The chemical problem at this site on the target, a DUF4286 family protein from Aquirufa, was its mixed surface. Its strands presented aromatic and aliphatic side chains among small polar ones, with an open backbone edge on one side and an acidic loop on another. A binder had to cover the greasy parts without stranding polar groups away from water.

Target sequence: MIQYNISLFIEPSITETALRALKTIIMPEIEKQAFIDQIHLFEISSHQEPDSNGYSLQCWLPEFEEGHKEFIEGVVSGFFQKEFANQYVYFPSQLKRV

Starting binder, an 84-residue minibinder: MSLLSRSGKKFWLRVRGRAVVRNRKGRTETYVFIGQNDEPVTEAAAEKIVEGFLDGLAITLAAEEEDEDATVTITYTVELEEAD

Structure prediction before any mutation:
Amino acid sequence: MIQYNISLFIEPSITETALRALKTIIMPEIEKQAFIDQIHLFEISSHQEPDSNGYSLQCWLPEFEEGHKEFIEGVVSGFFQKEFANQYVYFPSQLKRV
Amino acid sequence: MSLLSRSGKKFWLRVRGRAVVRNRKGRTETYVFIGQNDEPVTEAAAEKIVEGFLDGLAITLAAEEEDEDATVTITYTVELEEAD
Repeated sequence: MIQYNISLFIEPSITETALRALKTIIMPEIEKQAFIDQIHLFEISSHQEPDSNGYSLQCWLPEFEEGHKEFIEGVVSGFFQKEFANQYVYFPSQLKRV
Repeated sequence: MSLLSRSGKKFWLRVRGRAVVRNRKGRTETYVFIGQNDEPVTEAAAEKIVEGFLDGLAITLAAEEEDEDATVTITYTVELEEAD
């Protein structure tokens, strides 16, 4: 089982709109894919920067393939680049249980 | 300095390491991880990204445990490569 994680650091001015988009558009689109086991969104509550709010979008996948990563990245990054260009930072990662 | 808007020298950022989740009974689960940006950032931004990423990792892995006393220990390395 692989976790694909996206850390998002978002300008405060667009955070409410971005969270709404994540919960109502982005996460539903990802969650309905057969290769997604679970999807969760967490606030990084210890992130105390005045110019950004931090969030972690977690996707659990039974098997990791490059196409699955590309799909998730396309949905998230495509939406954010179109709607919130230059107002967020995107940091992807993956975790494997050993 | 602003995480989102900076001029200056840009870097590719890679963070890799291990996270060990330990419950109150001493049972552990170990994760290996790698994170890498897809757009170069300043060194100052990279520092803040690493801090936020590791904090988020600790929070989310602890949340996966049913034991509220769970601890997460992270050992990691950070690699910066100038994008120019």

All structures and binding effects here were computed, not measured, and may be mistaken. The binder's second strand paired with the target's edge strand around Gln94 to Val98, while its first helix lay across the sheet. Each trial made substitutions in the parent, the best binder up to that point.

Trial 1 changed Leu3 to Val and Asp38 to Pro, both in loops, and predicted binding was stronger. Val3 kept contact with target Phe9 but gave up Ser52 and a backbone hydrogen bond to Asp51. Pro38 retained the aspartate's contact with target Tyr90 and added Pro92. A rigid, nonpolar ring may suit those neighbors, though neither substitution was tested alone. Both were carried forward.

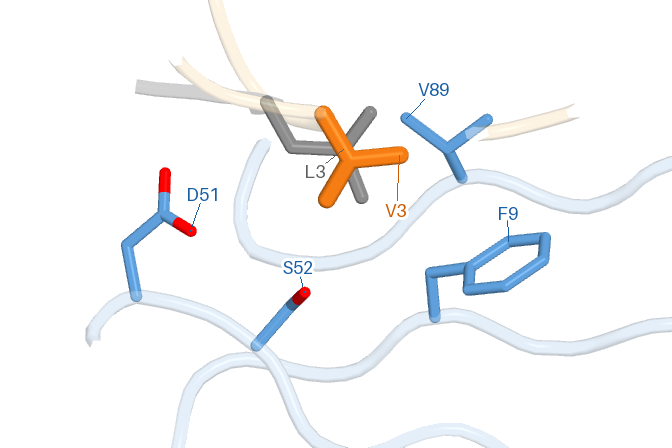
Leu3 to Val near target Phe9, Asp51 and Ser52, with the old side chain gray, the new one orange and target residues blue. The close-ups each come from a single predicted structure, whose polar contacts are dashed; the text goes by what most predictions agree on, which may be fewer bonds.

Trial 2, Phe33 to Asp in the second strand and Asn37 to Phe in the following loop, was computed to be highly unfavorable. Phe33 had rested against target Leu95, and Asn37 against Phe91, but the variant could not be placed reliably. Burying a charge beside leucine or crowding the loop could each explain this. The parent stayed.

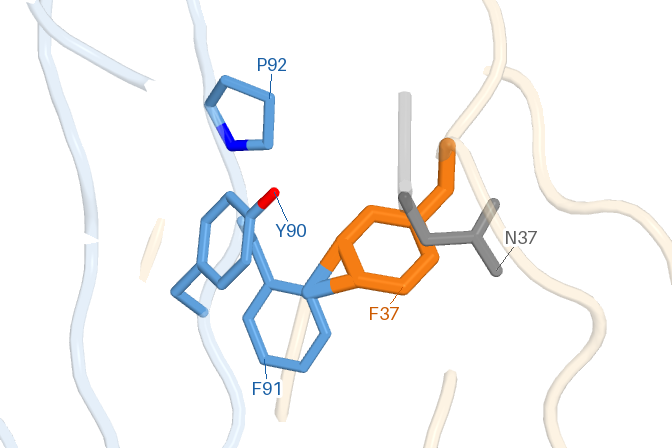
Asn37 to Phe near target Tyr90, Phe91 and Pro92.

Trial 3 changed the terminal Met1 to Lys and the strand's Thr30 to Phe, leaving predicted binding essentially unchanged. Lysine, like methionine, only grazed target Glu49. Phe30 lost threonine's packing against target Val98 but preserved the backbone hydrogen bond, which suggested that strand pairing mattered more there. Neither was kept.

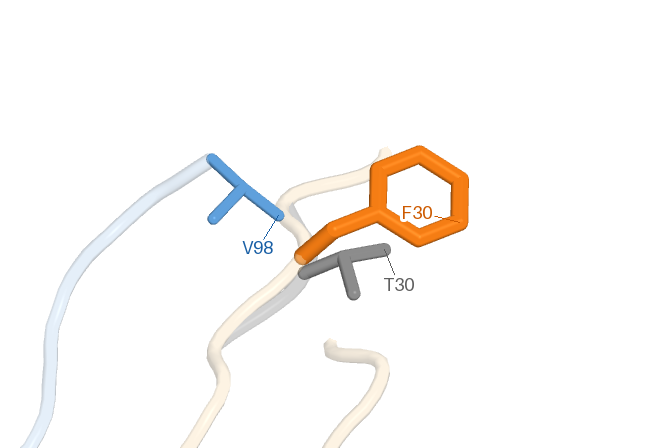
Thr30 to Phe beside target Val98.

In trial 4, Ile34 to Glu in the strand and Gly52 to Ala in the helix were computed to be neutral. Glu34 added a hydrogen bond to target Gln94, and alanine's methyl reached Phe9, Ile44 and His47, which glycine had hardly met. Binder Ile49 and Thr60 lost some nonpolar contact, perhaps offsetting the gains. The parent remained.

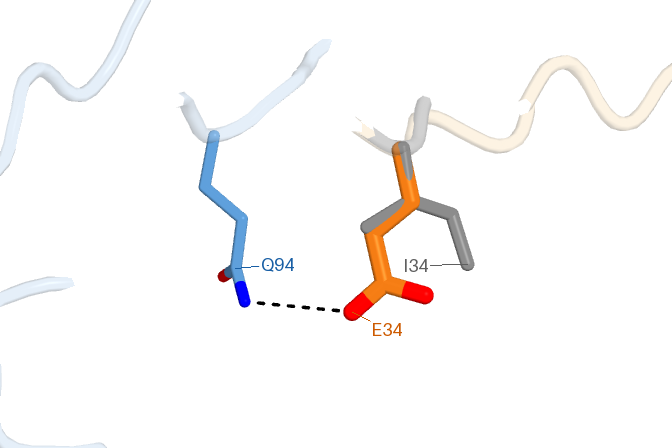
Ile34 to Glu beside target Gln94.

Trial 5 combined Tyr31 to Phe and Ile34 to Leu in the strand with Lys48 to Glu in the helix, and scored level with the parent. Phe31 held the same target neighbors, Leu95 to Arg97, and Leu34 kept only the backbone pairing with Gln94. Glu48 turned a salt bridge with target Glu49 into a like-charge approach, possibly compensated by new hydrogen bonds to His47 and Ser52. None was retained.

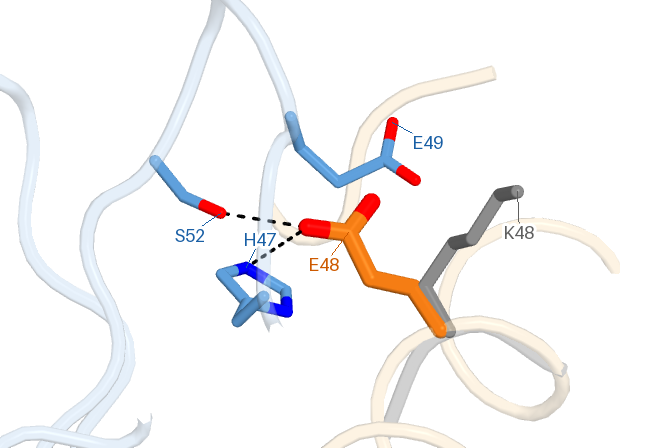
Lys48 to Glu among target His47, Glu49 and Ser52.

Trial 6, Gln36 to Asp at the strand's end and Phe53 to Ser in the helix, made no real difference in silico. Asp36 maintained the backbone bond to target Pro92. Ser53 surrendered the ring's contacts with target Phe91 and Ser93 but hydrogen-bonded to Ser7, so a polar contact may have made up for lost packing. Both were dropped.

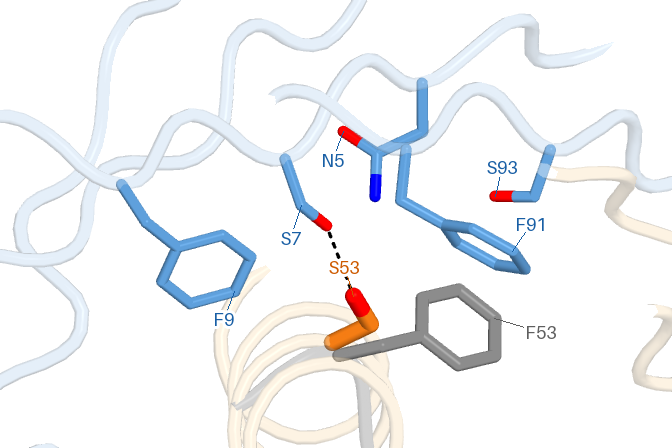
Phe53 to Ser near target Ser7, Phe91 and Ser93.

With Glu29 to Val and Ile34 to Met, both in the strand, trial 7 left predicted binding steady. Val29 replaced a salt bridge to target Arg97 with simple packing, while Met34 met Gln94 as isoleucine had. The ion pair appeared dispensable, perhaps because water competes for such charges. The parent stood.

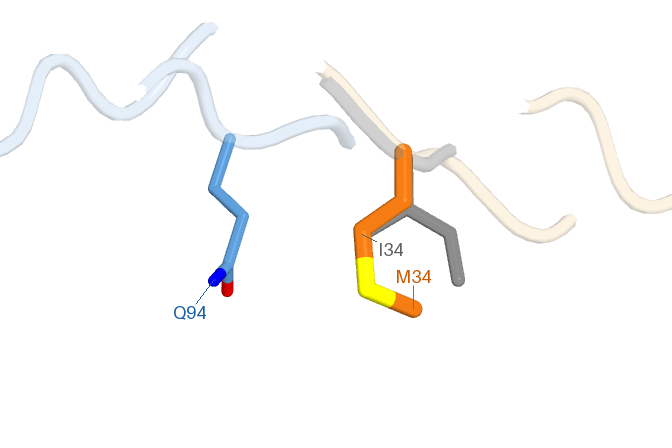
Ile34 to Met beside target Gln94.

Trial 8 made Glu29 to Asp, Ile34 to Val and Phe53 to Met, and tied by the score. The shorter acid still paired with target Arg97, and valine preserved the Gln94 contacts. Met53 touched target Phe91 but not Ser93, suggesting that a flexible nonpolar chain could stand in for phenylalanine. Nothing was carried forward.

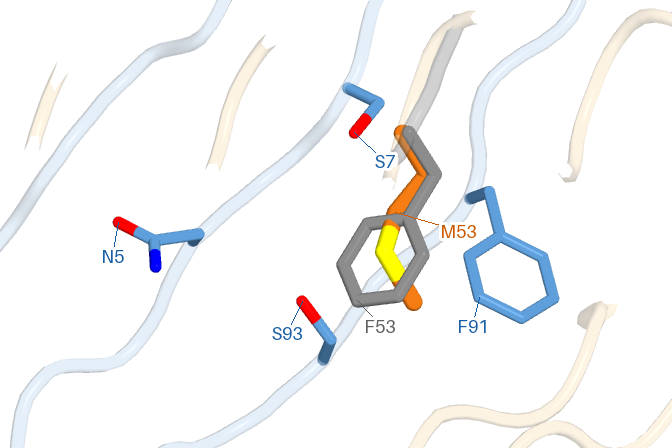
Phe53 to Met near target Phe91 and Ser93.

For trial 9, Arg6 to Lys in the N-terminal loop and Gln36 to Asp were computed to have little effect. Arginine had hydrogen-bonded to the backbone of target Asn86, whereas lysine found no lasting partner, so that bond probably contributed little. Asp36 again held the backbone of target Pro92. The parent was retained.

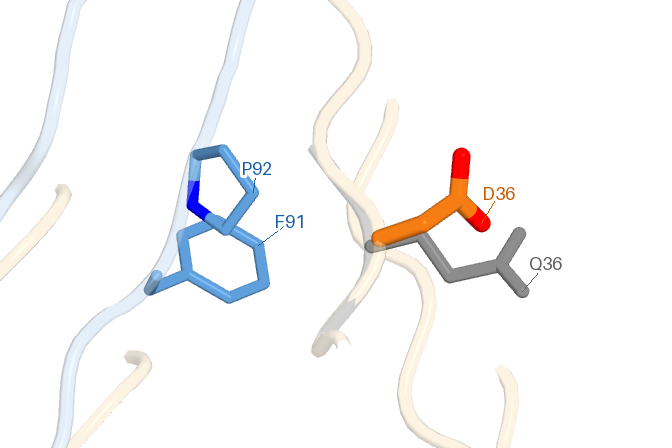
Gln36 to Asp near target Phe91 and Pro92.

Trial 10 changed Met1 to Asn and Phe53 to His, and outperformed the parent in silico. Asn1 stayed marginal to target Glu49. His53 preserved ring packing against target Phe91 and Ser93 while hydrogen-bonding to Ser7 and Ser93, combining what serine and the nonpolar residues had offered separately. That was the likelier explanation, although binder Val3 and Leu4 also gained backbone bonds to target Asp51. This variant became the parent.

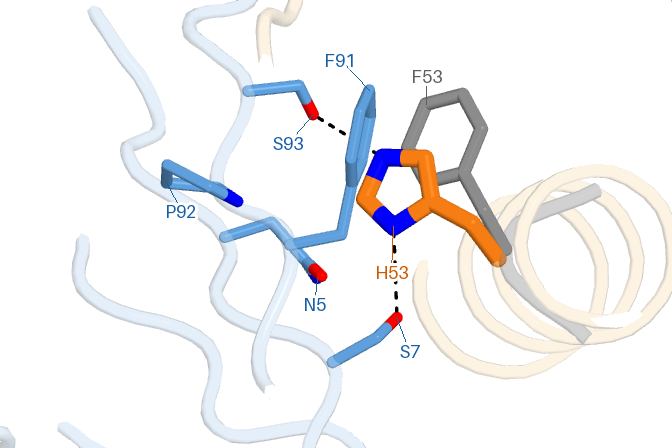
Phe53 to His among target Ser7, Phe91 and Ser93.

Trial 11, Asp55 to Tyr and Gly56 to Ala in the helix, gave weaker predicted binding. Tyrosine exchanged aspartate's hydrogen bond to target Ser46 for one to Ser45 and lay against Ile44 and Ser46. Ala56, like glycine, made little contact. The binder's N-terminal loop also lost its bonds to target Asp51, so added bulk may have disturbed the fit along this target loop. Both were discarded.

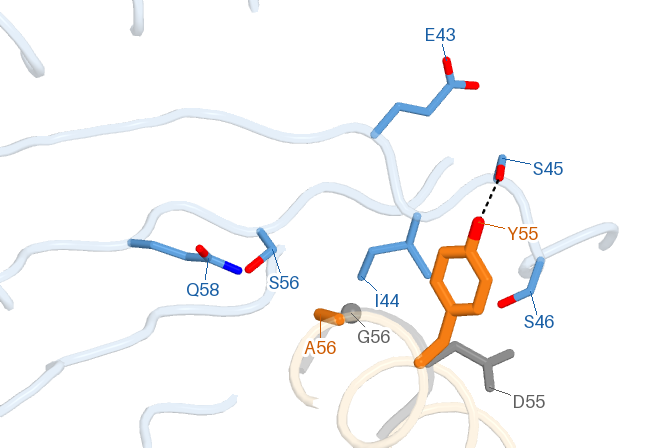
Asp55 to Tyr and Gly56 to Ala near target Ile44, Ser45, Ser46 and Ser56.

In trial 12, the strand substitutions Thr30 to Ser and Ile34 to Leu were indistinguishable from the parent by the score. Ser30 lost side-chain contact with target Val98, but the backbone bonds to Val98 and Gln94 survived, as expected of bonds that need no particular side chain. Neither was adopted.

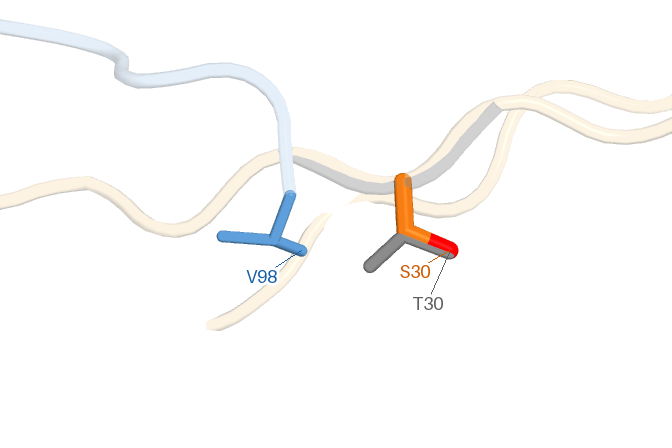
Thr30 to Ser beside target Val98.

Trial 13 changed Asp55 to Gln and Leu57 to Asn in the helix, and was far inferior by the score. No dependable complex emerged. Asp55 had bonded to target Ser46, and Leu57 had covered Asn5 and Leu95. Replacing that nonpolar cover with an amide was a plausible cause, but the longer residue at 55 could have contributed. The parent stayed.

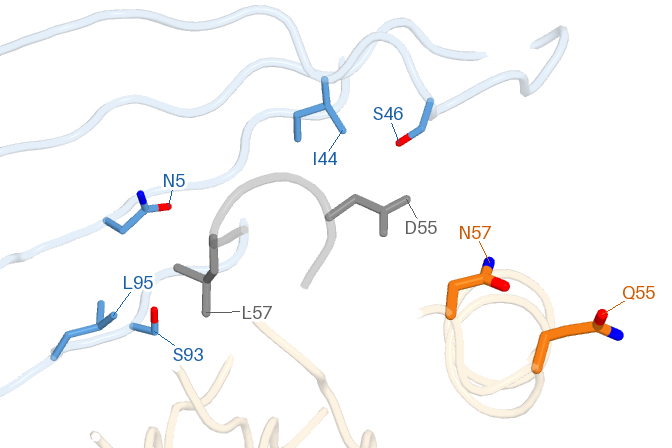
Leu57 to Asn and Asp55 to Gln, laid onto the parent's pose near target Asn5, Ser46 and Leu95.

Trial 14, Tyr31 to Asp and Asp55 to Tyr, underperformed in silico. Asp31 gained a salt bridge and a hydrogen bond with target Arg97 but lost the ring's contact with Trp60. Tyr55 touched target Ser46 without the former hydrogen bond. Tyrosine at 55 had now featured in two setbacks, making it a suspect, though Asp31 was not cleared. Neither was kept.

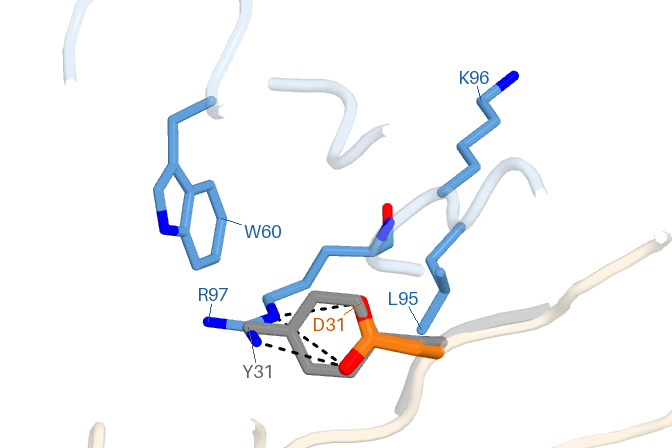
Tyr31 to Asp near target Trp60, Leu95, Lys96 and Arg97.

Trial 15 combined Asn37 to Ser in the loop with Thr60 to Val and Glu64 to Gln in the helix, and was computed to be favorable. Ser37 still touched target Phe91. Val60 kept contact with target Phe42 and Gln58, losing a backbone bond to the latter. Gln64 added a hydrogen bond to target Gln58 while retaining its hold on Trp60. Removing a hydroxyl and a charge beside aromatic rings may have lowered the cost of shedding water, but the credit could not be divided. All three entered the parent.

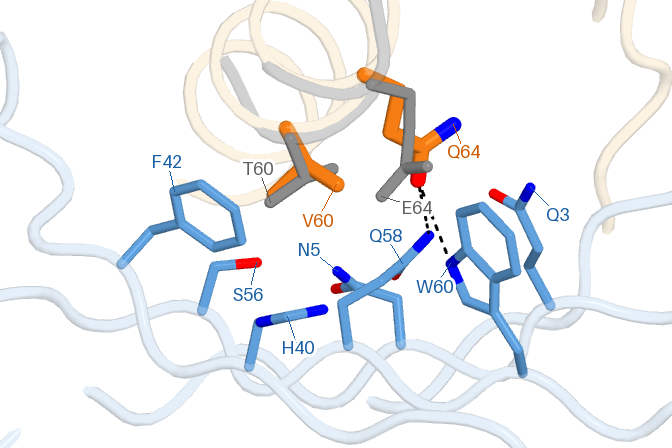
Thr60 to Val and Glu64 to Gln near target Phe42, Gln58 and Trp60.

Trial 16 made Gln36 to Thr and Asp55 to Asn, with no appreciable shift in predicted binding. Position 36 now only skimmed target Phe91 and Pro92 with either residue. Asn55 preserved the bond to target Ser46, suggesting that a short polar group mattered more than charge. The parent remained.

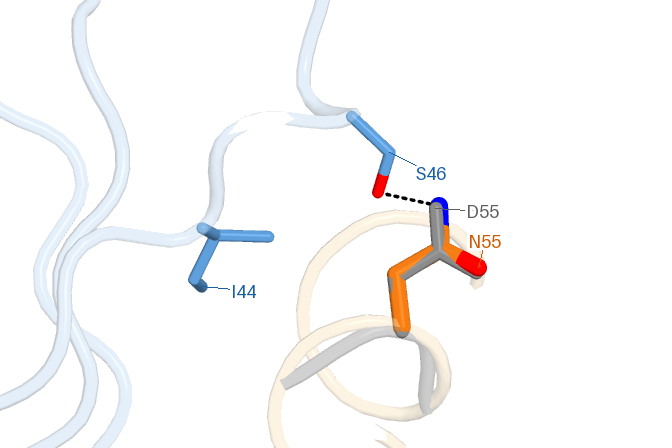
Asp55 to Asn near target Ile44 and Ser46.

In trial 17, Ile34 to Gln and Leu57 to Trp came out even in silico. Gln34 kept the strand pairing. Trp57 retained target Asn5 and Leu95, reached Gln3 and Gln58, and hydrogen-bonded to Ser93. Binder His53, however, lost target Ser7, so the large ring may have gained at its neighbor's expense. Both were dropped.

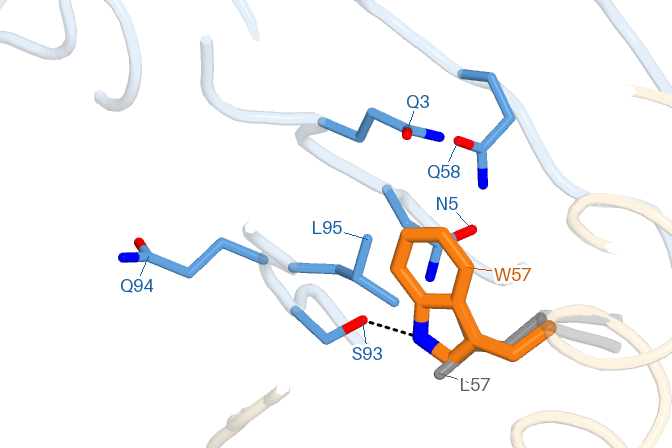
Leu57 to Trp near target Gln3, Asn5, Gln58, Ser93 and Leu95.

Trial 18, Glu29 to Arg and Tyr31 to Phe, was computed to be neutral. Arg29 lay against target Arg97 without the salt bridge, again implying that charge mattered little there. Phe31 matched tyrosine's contacts, although binder Gln64 lost its hydrogen bonds. The parent stood.

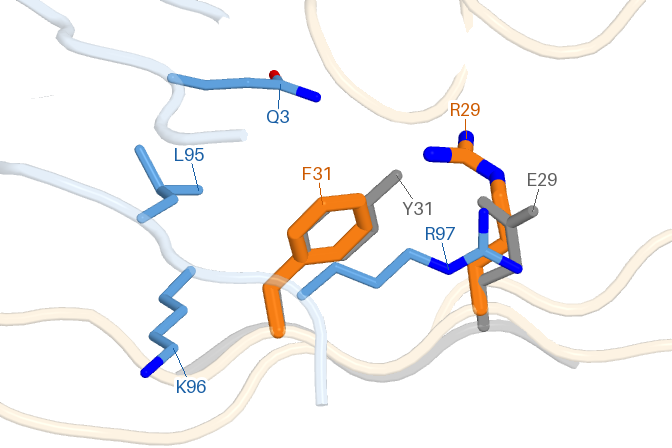
Tyr31 to Phe and Glu29 to Arg near target Leu95, Lys96 and Arg97.

Trial 19 changed Leu4 to Ile and Pro38 to Tyr, both in loops, and predicted binding was about the same. Ile4 added target Gln87 to leucine's contacts with Glu11, Tyr88 and Val89. Tyr38 met target Tyr90 as proline had, so either ring seemed adequate. Neither was kept.

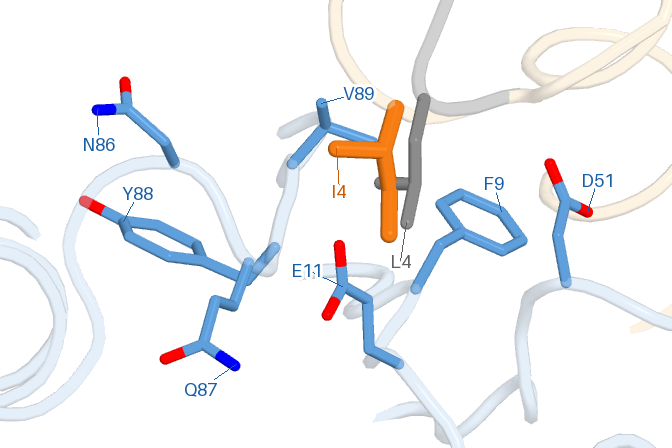
Leu4 to Ile near target Glu11, Gln87, Tyr88 and Val89.

The best design was therefore the product of trial 15, carrying Asn1, Val3, Ser37, Pro38, His53, Val60 and Gln64. It was far superior to the start by the score, with a confidently modelled interface.

Final binder: NSVLSRSGKKFWLRVRGRAVVRNRKGRTETYVFIGQSPEPVTEAAAEKIVEGHLDGLAIVLAAQEEDEDATVTITYTVELEEAD

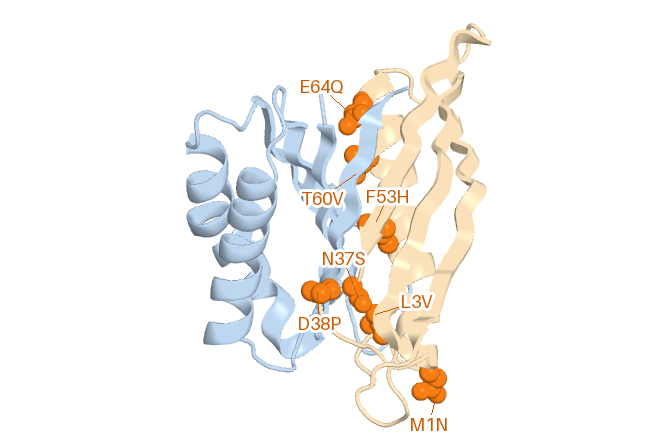
The final complex, with the target pale blue, the binder pale orange and side chains that differ from the start as orange spheres.

The predictions favored backbone pairing from binder positions 30, 32 and 34 to target Val98, Lys96 and Gln94, with considerable side-chain freedom at 29, 30 and 34. Nonpolar cover came from Phe33, Leu57 and Leu61 over target Leu95, and from Leu13, Val15 and Ile49 around target Phe91, though most of these were never varied. The preferred designs had histidine at 53 to span an aromatic ring and the target's serines, a short hydrogen-bonding residue at 55, valine at 60 and a neutral amide at 64, with a small residue at 37 and a ring at 38.

The combinations to avoid put small polar or charged residues at 31, 33 or 57 alongside larger ones at 37 or 55, and tyrosine at 55 fared poorly with both partners tried. Individual blame remained uncertain, but the models favored preserving the cover over target Leu95 and serving nearby polar groups without adding bulk.